The target was the nucleoid-associated protein HMPREF1210_02459 from the Terrabacteria group, or possibly one domain of it.

Target sequence: MRGMGNMQGMMKQMQKMQKKMAEAQEELGTQHFEGVAGGGMVKVTVTGHKEVISVALDESVVDPEDIEMLQDLIVIATNEAMKKAEETSNSTMGQFTKGLNLPGMF

Starting nanobody, numbered sequentially along the chain: EVQLVESGGGVVQPGGSLRLSCAASGFTLSTYILYWYRQAAGIERELIASIMRPGRTRYVDSVKGRFTISRDNSENTMYLQMNSLRAEDTGLYYCAAEEFRGGISFEYWGQGTLVTVSS

In silico complex, binder last:
């Protein structure tokens, strides 16, 4: 019964990988990544799951005469934080596929 | 060609004063956020003063009350007046200008001017 033993072994290996991936995703959720703009006067913090958890603004960037500046600074800081989180997530999660090199495995 | 050129650095005794200038060419300063940074040996470059496009200013605590940032739009030049200088103010001083286009930041930097405060 060739296929039966192979299927059970693959099922166990997949369960072990799922546990390792779940642990890695949980760890990512506890990590914080900060993006900054305007020389540090706007700071945005996100998690490894790309959830925004804080925005910090210096009073000097809050000016009714230049709302566009504040909007640009927030966008830039947010995108920087998201890029850092994405790079770490890709590095962390990419290990589970590159090391196996098993086409069709998932 | 876009350029920022700092000048006015030199050697000064503690308690003395210097006025740094940052002349811009190839662009108009009034549409930019403007910065002064300094870098002491072995330390990361530190933002010390900024002036926003509408004119609001911001200083780090270590220079507040001693340094004044200003700009003269008619001469397209930014200044840093440094009073009551201390030995820890020694470093390479840079001016910088920042603009935004489509959510992307573009920064221009000067080459730096050296300030030495020594007794």

All structures and binding outcomes described here were computed, and none was measured.

The first step was S105→V in the binder's CDR3, where the serine rested against target I76. Predicted affinity for the target worsened. The variant could not be placed reliably, so its contacts offered no explanation, although a branched side chain may have fitted poorly beside the target helix. The starting design remained the incumbent, the best design so far and the basis for the next mutation.

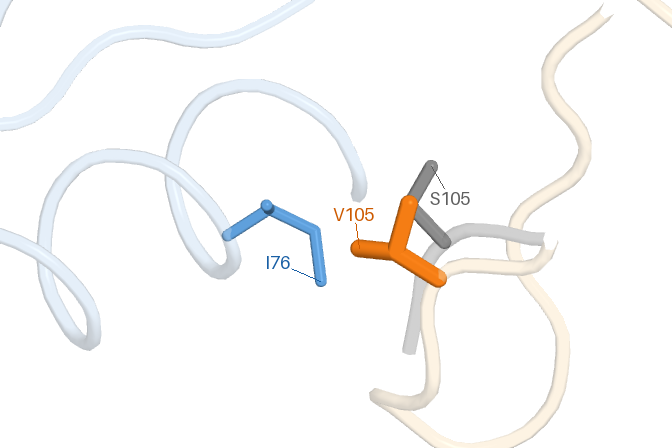
S105→V beside target I76, with the old side chain in gray, the new one in orange and the target in blue. The close-ups each come from a single predicted structure, whose polar contacts are dashed; some don't hold up in repeat predictions, and the text doesn't count them.

The second step combined M52→L in CDR2 with E98→N in CDR3. The methionine lay against target M41, S60 and M69, while the glutamate only grazed target G38. The binder's modelled hold became looser, and no dependable structure emerged. Leucine may have lacked the reach and flexibility of methionine, but either mutation could have been responsible.

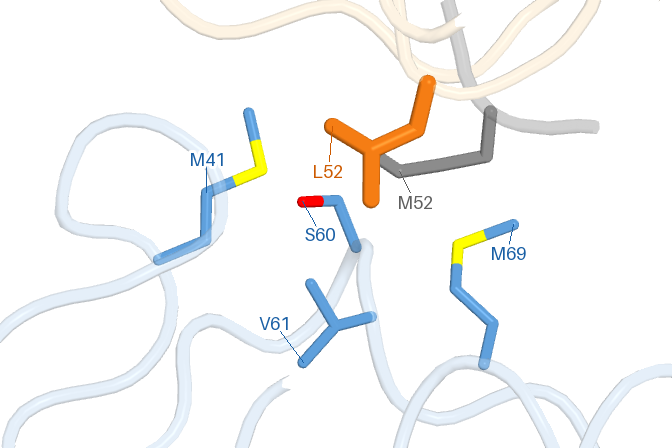
M52→L among target M41, S60, V61 and M69.

Next came S50→R and R58→T, both in CDR2. The serine scarcely met target M41, whereas the arginine packed against target M41 and D58 and formed a salt bridge with the latter. The variant was predicted to bind less strongly. Its position was uncertain, but threonine could not have kept the salt bridge, and the new arginine may have crowded the interface.

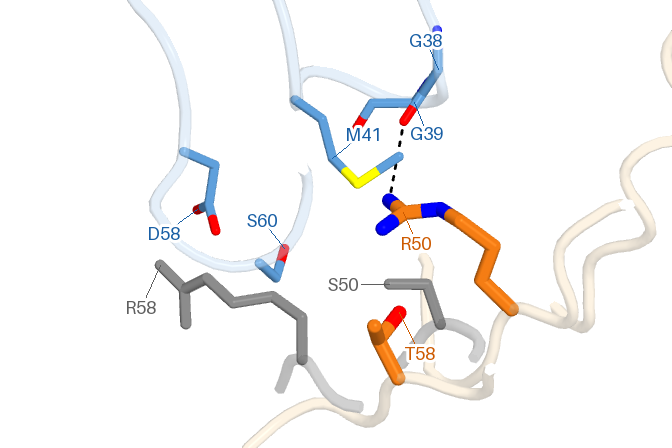
S50→R and R58→T near target G38, G39, M41, D58 and S60.

The fourth step paired E98→D with S105→V, altering the binder residues that brushed target G38 and leaned on target I76, respectively. Applied to the incumbent, the pair was predicted to be detrimental to binding. No trustworthy contacts were available. Since the valine had already been unfavorable alone, the result said little about shortening the acidic side chain.

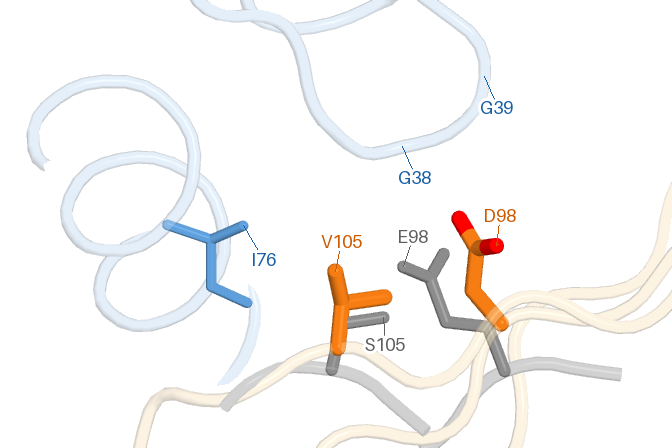
E98→D and S105→V with target G38, G39 and I76.

The fifth step introduced T57→P, at a CDR2 residue in marginal contact with target S60, and S105→D, next to target I76. After these mutations, computed affinity was far lower, and the complex was poorly defined. Proline may have strained the backbone, and aspartate may have been costly beside a hydrophobic residue on an acidic target. The two effects could not be separated.

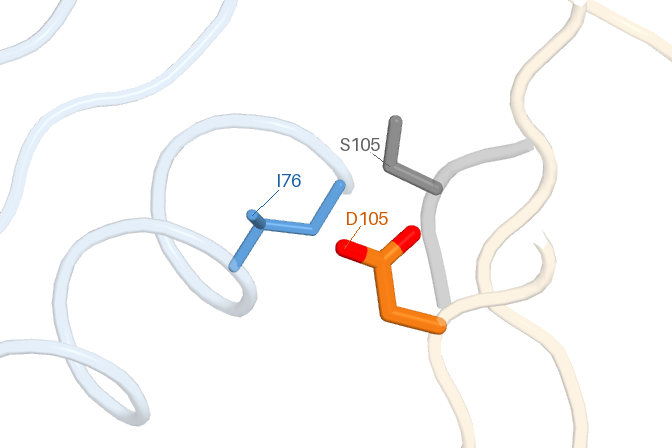
S105→D next to target I76.

In the sixth step, S105→M alone replaced the serine lying against target I76. Predicted affinity worsened, with no reliable arrangement of the two chains. Both flexible methionine and branched valine had now fared worse than serine, which suggested that this position suited a small polar residue despite its hydrophobic neighbor.

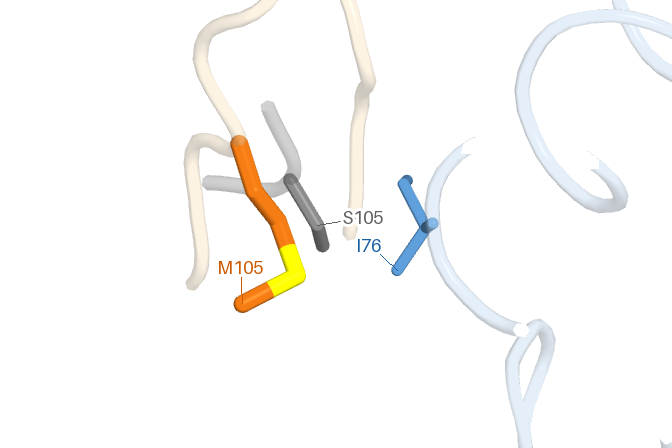
S105→M next to target I76.

The seventh step made R56→N in CDR2 and F100→I in CDR3. The arginine had rested on target S60 and D63, and the phenylalanine on the helical target residues D72, L73 and I76. The modelled hold became tighter, and this variant became the incumbent. Binder N56 hydrogen-bonded to target D63 and the backbone of target S60, while I100 kept the phenylalanine's partners. Binder M52 also gained contact with target V61, and the backbone of binder G103 bonded to target D72. Smaller side chains may have let both loops settle closer, though neither mutation could be credited alone.

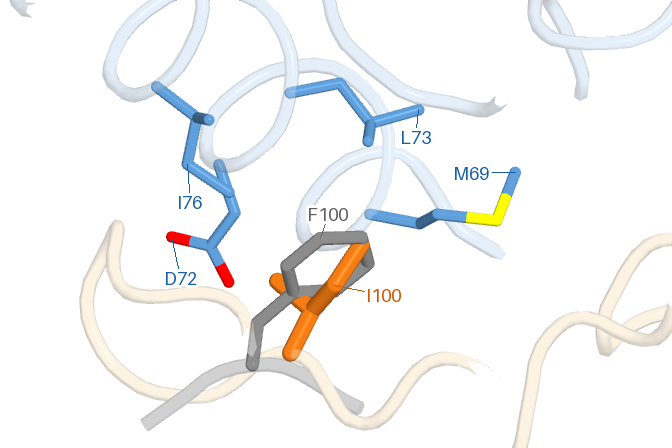
F100→I with target M69, D72, L73 and I76.

On this new background, the eighth step tested M52→W and E98→H. The methionine sat among target S60, V61 and M69, and the glutamate lightly touched target G38 and G39. The variant was expected to bind far less strongly, and its placement was unresolved. Tryptophan may have been too bulky for the methionine's site, although the loss of the glutamate could also have mattered.

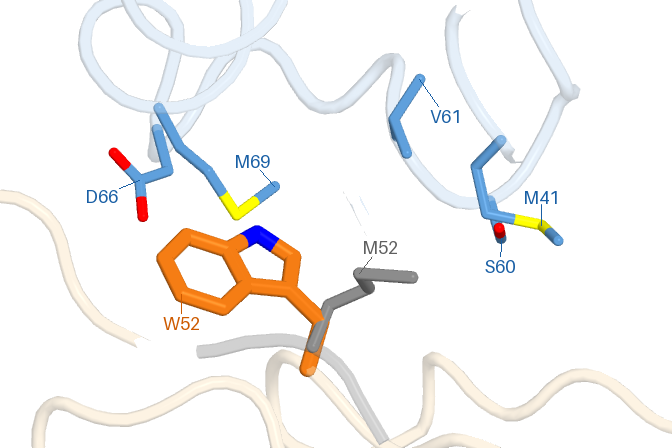
M52→W laid onto the earlier design's pose, with target M41, S60, V61, D66 and M69.

The ninth step joined I33→F in CDR1 to N56→D. The isoleucine packed against target M69 and L73, and the asparagine hydrogen-bonded to target S60 and D63. Together the mutations were predicted to be strongly detrimental to binding. Without a credible structure, the reasons remained conjecture: the ring may have overfilled a snug contact, and aspartate would have replaced a hydrogen-bond donor with a negative charge facing target D63.

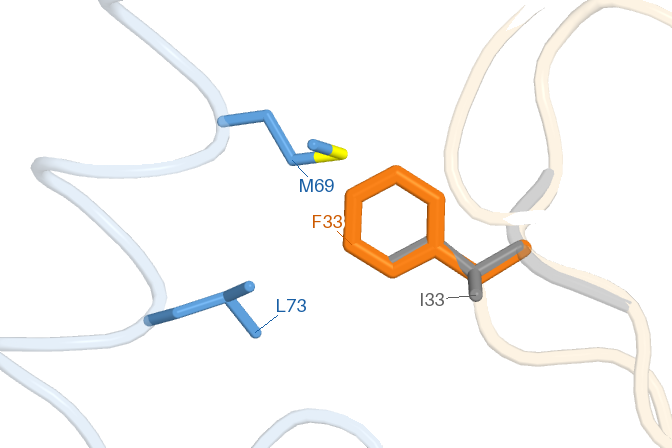
I33→F laid onto the earlier design's pose, with target M69 and L73.

The tenth step was the single mutation E98→Q, at a residue that only skimmed target G38 and G39. Afterward, computed affinity was far lower. No dependable complex was obtained, and the glutamate's faint contacts did not explain so large a loss. Because glutamine has nearly the same shape, the charge may have mattered, perhaps in holding the conformation of CDR3.

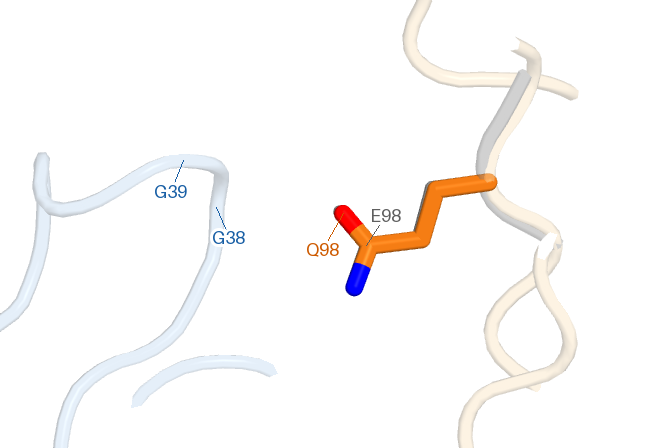
E98→Q near target G38 and G39.

The eleventh step brought I33→Y, at the contact with target M69 and L73, together with G103→D, at a CDR3 glycine whose backbone bonded to target D72. Predicted affinity worsened greatly, and the binding geometry was left in doubt. An aromatic ring may again have been too large at binder position 33, while aspartate may have restricted the loop or repelled target D72.

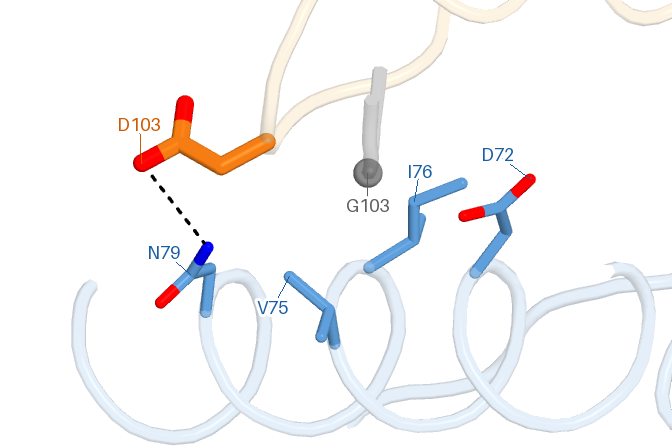
G103→D near target D72, V75, I76 and N79.

The twelfth step combined Y35→L in CDR1 with G103→V. The tyrosine covered target G38 and G39 and hydrogen-bonded to the backbone of G39, while the binder glycine bonded to target D72. The modelled hold became looser. Binder L35 hardly reached target G39, and framework L47 lost its contact there, although binder E98 gained hydrogen bonds to the backbone of both target glycines. Binder V103 lay against target V75 instead of bonding to D72. The new interactions apparently did not repay those surrendered.

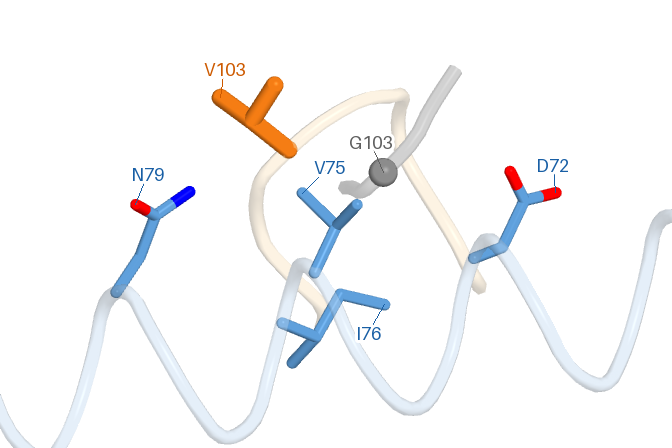
G103→V near target D72, V75, I76 and N79.

The thirteenth step made R101→L and F106→P, at CDR3 residues with no persistent target contact. The variant was predicted to bind far less strongly and could not be positioned with confidence. Direct contacts did not account for this. Proline may have distorted the base of the loop, or removing a positive charge may have reduced attraction to the acidic surface.

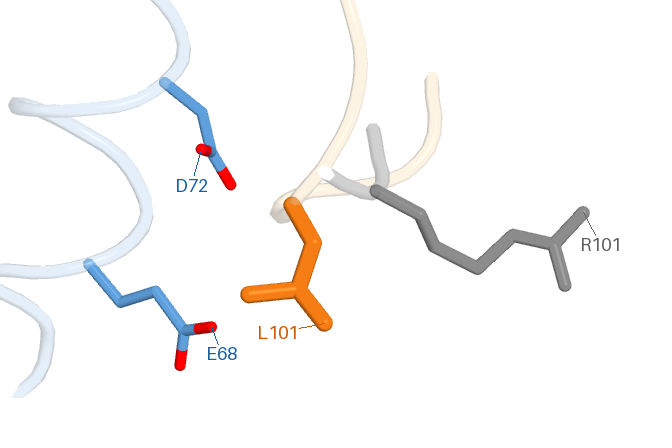
R101→L laid onto the earlier design's pose, with target E68 and D72.

The fourteenth step, R58→H, replaced the arginine that lay against target M41 and formed a salt bridge with target D58. Applied to the incumbent, it was predicted to be beneficial for binding, and it was carried forward. Histidine kept the packing against both residues and made a hydrogen bond to D58 in place of the salt bridge. Here the gain belonged to a single mutation. A compact ring may have served the same partners with less loss of side-chain freedom.

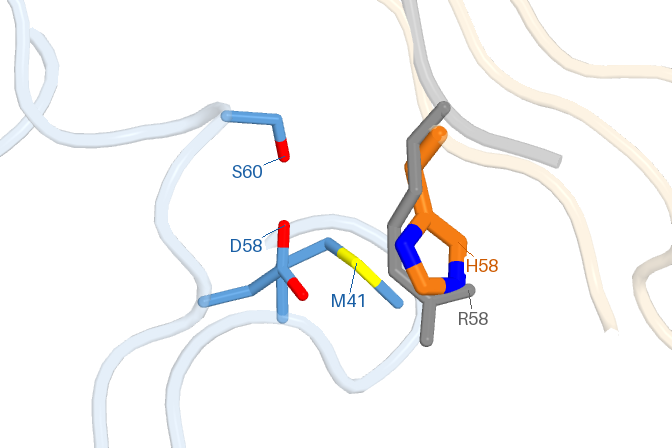
R58→H with target M41, D58 and S60.

The fifteenth step paired Y35→S with T57→Y. The original tyrosine lay over target G38 and G39, and the threonine just brushed target S60. After these mutations, computed affinity was far lower, and no reliable contacts could be assigned. Serine was probably too small to cover the exposed backbone of the target's glycine loop, though added bulk at binder position 57 may have contributed.

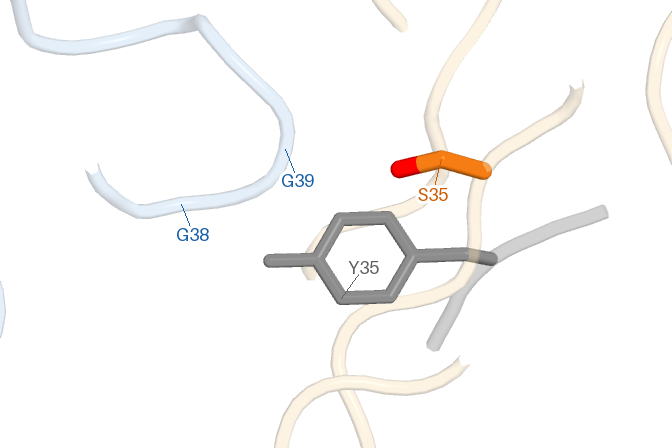
Y35→S beside target G38 and G39.

The sixteenth step introduced P54→R in CDR2 and I100→V. The proline touched target D63, D66 and M69, and the isoleucine touched target D72, L73 and I76. The modelled hold became tighter, and both mutations entered the incumbent. Binder R54 formed a salt bridge with target D63 and lay along E65 and D66, while V100 retained target D72 and I76. The backbone of binder G102 gained a hydrogen bond to target D72, and binder N56 lost its bond to target D63. A positive charge plausibly suited this acidic loop, but its contribution was not isolated from the valine's.

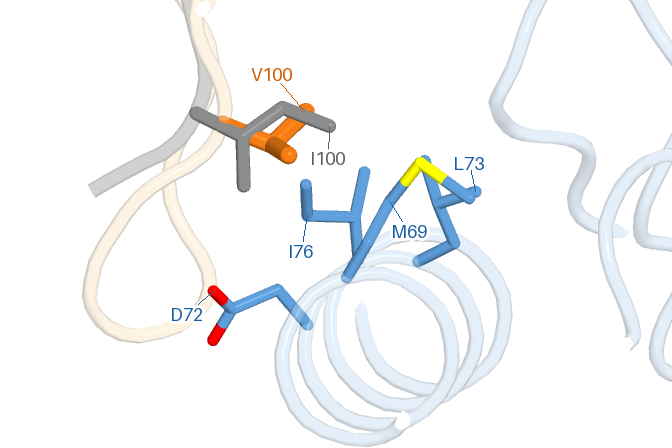
I100→V with target M69, D72, L73 and I76.

The seventeenth step tested Y35→H, at the contact with target G38 and G39, alongside I104→V, at a CDR3 residue that grazed target I76. Predicted affinity was roughly maintained, and the incumbent stayed. Binder H35 touched the glycines only lightly, V104 remained peripheral, and V100 picked up target L73. The tyrosine's hydrogen bond thus seemed dispensable in this combination, perhaps because histidine still supplied a flat, polar ring.

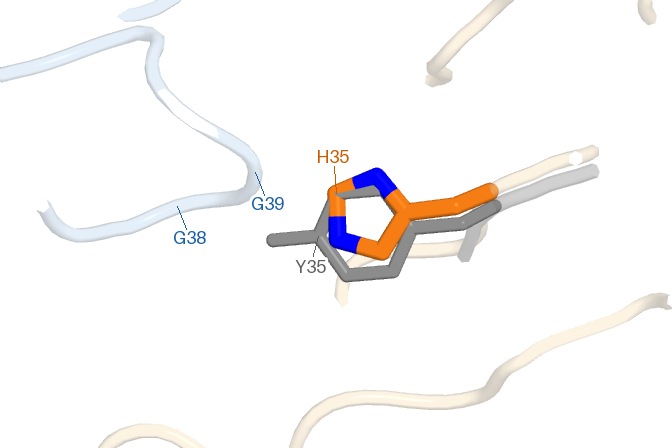
Y35→H beside target G38 and G39.

The eighteenth step was R101→Y, at a binder residue now in glancing contact with target D72. The modelled hold was neither appreciably tighter nor looser, and the mutation was not kept. Tyrosine made a similarly faint contact, while binder G102 lost its backbone bond to target D72. Neither that bond nor the arginine's charge appeared essential, which made F106→P the likelier, though unproven, cause of the loss in the thirteenth step.

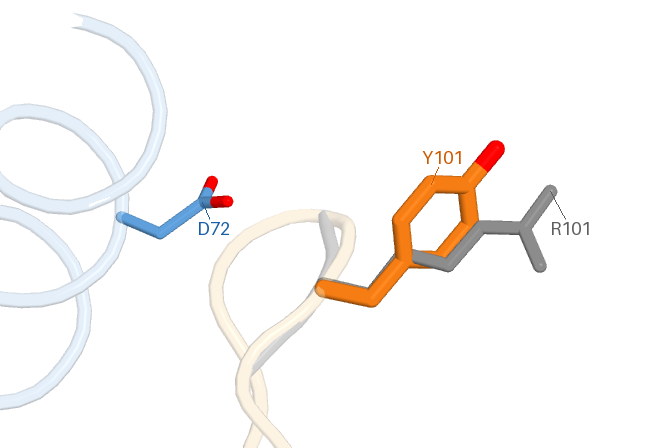
R101→Y near target D72.

The nineteenth step combined R54→S with N56→R. The arginine had paired with target D63 and packed along E65 and D66, while the asparagine rested on target S60 and bonded to its backbone. The variant was expected to bind less strongly and was set aside. Binder S54 hydrogen-bonded to target D63, and R56 touched target S60, bonded to the backbone of V62 and took over the salt bridge with D63. Binder V100 regained target L73. These reasonable contacts did not explain the decline, though the location of the positive charge may have mattered.

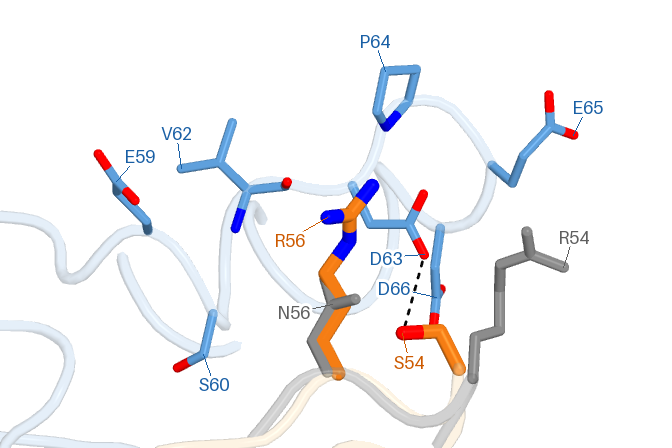
R54→S and N56→R with target residues including S60, V62, D63, E65 and D66.

The best design overall was the incumbent from the sixteenth step, which differed from the start by P54→R, R56→N, R58→H and F100→V, the last by way of isoleucine. Its predicted binding was far better than that of the starting design, and its interface was modelled with moderate confidence.

Final sequence: EVQLVESGGGVVQPGGSLRLSCAASGFTLSTYILYWYRQAAGIERELIASIMRRGNTHYVDSVKGRFTISRDNSENTMYLQMNSLRAEDTGLYYCAAEEVRGGISFEYWGQGTLVTVSS

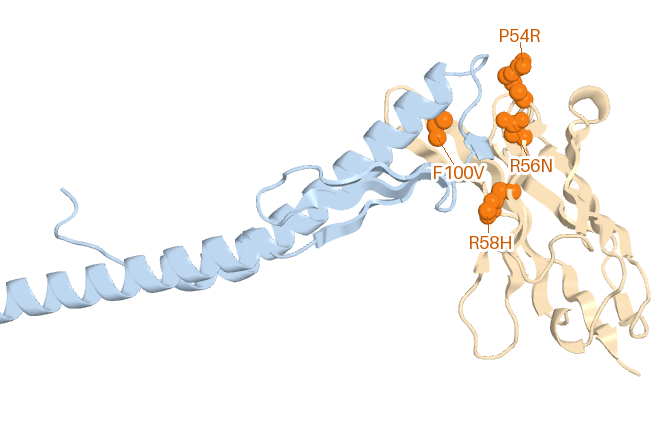
The whole final complex, with the target in pale blue, the binder in pale orange and the side chains that differ from the start as orange spheres.

The predictions favored a binder that met the target's acidic stretch from D58 to D66 with well-placed charges and hydrogen-bond donors in CDR2. Binder R53 and R54 paired with target D66 and D63, while the more compact N56 and H58 bonded to target S60 and D58. Of these, only histidine at 58 was shown to help on its own.

Against the target's helical surface around M69, L73 and I76, the predictions favored nonaromatic hydrophobic side chains: isoleucine at binder position 33, methionine at 52, and valine or isoleucine at 100. Binder glycines at 102 and 103 offered their backbone to target D72. The target's G38 and G39 were best met by a ring at binder position 35, tyrosine or possibly histidine, with framework L47 alongside.

The clearest mutations to avoid were E98→Q, S105→V and S105→M, each unfavorable alone. With less certainty, because they came in pairs, the predictions also disfavored aromatic bulk at binder positions 33 and 52, aspartate at 56, 103 or 105, leucine or serine at 35, and proline at 57 or 106. Light contact did not reliably mark a position as free to vary: binder position 101 accepted tyrosine, whereas position 98 did not tolerate even glutamine.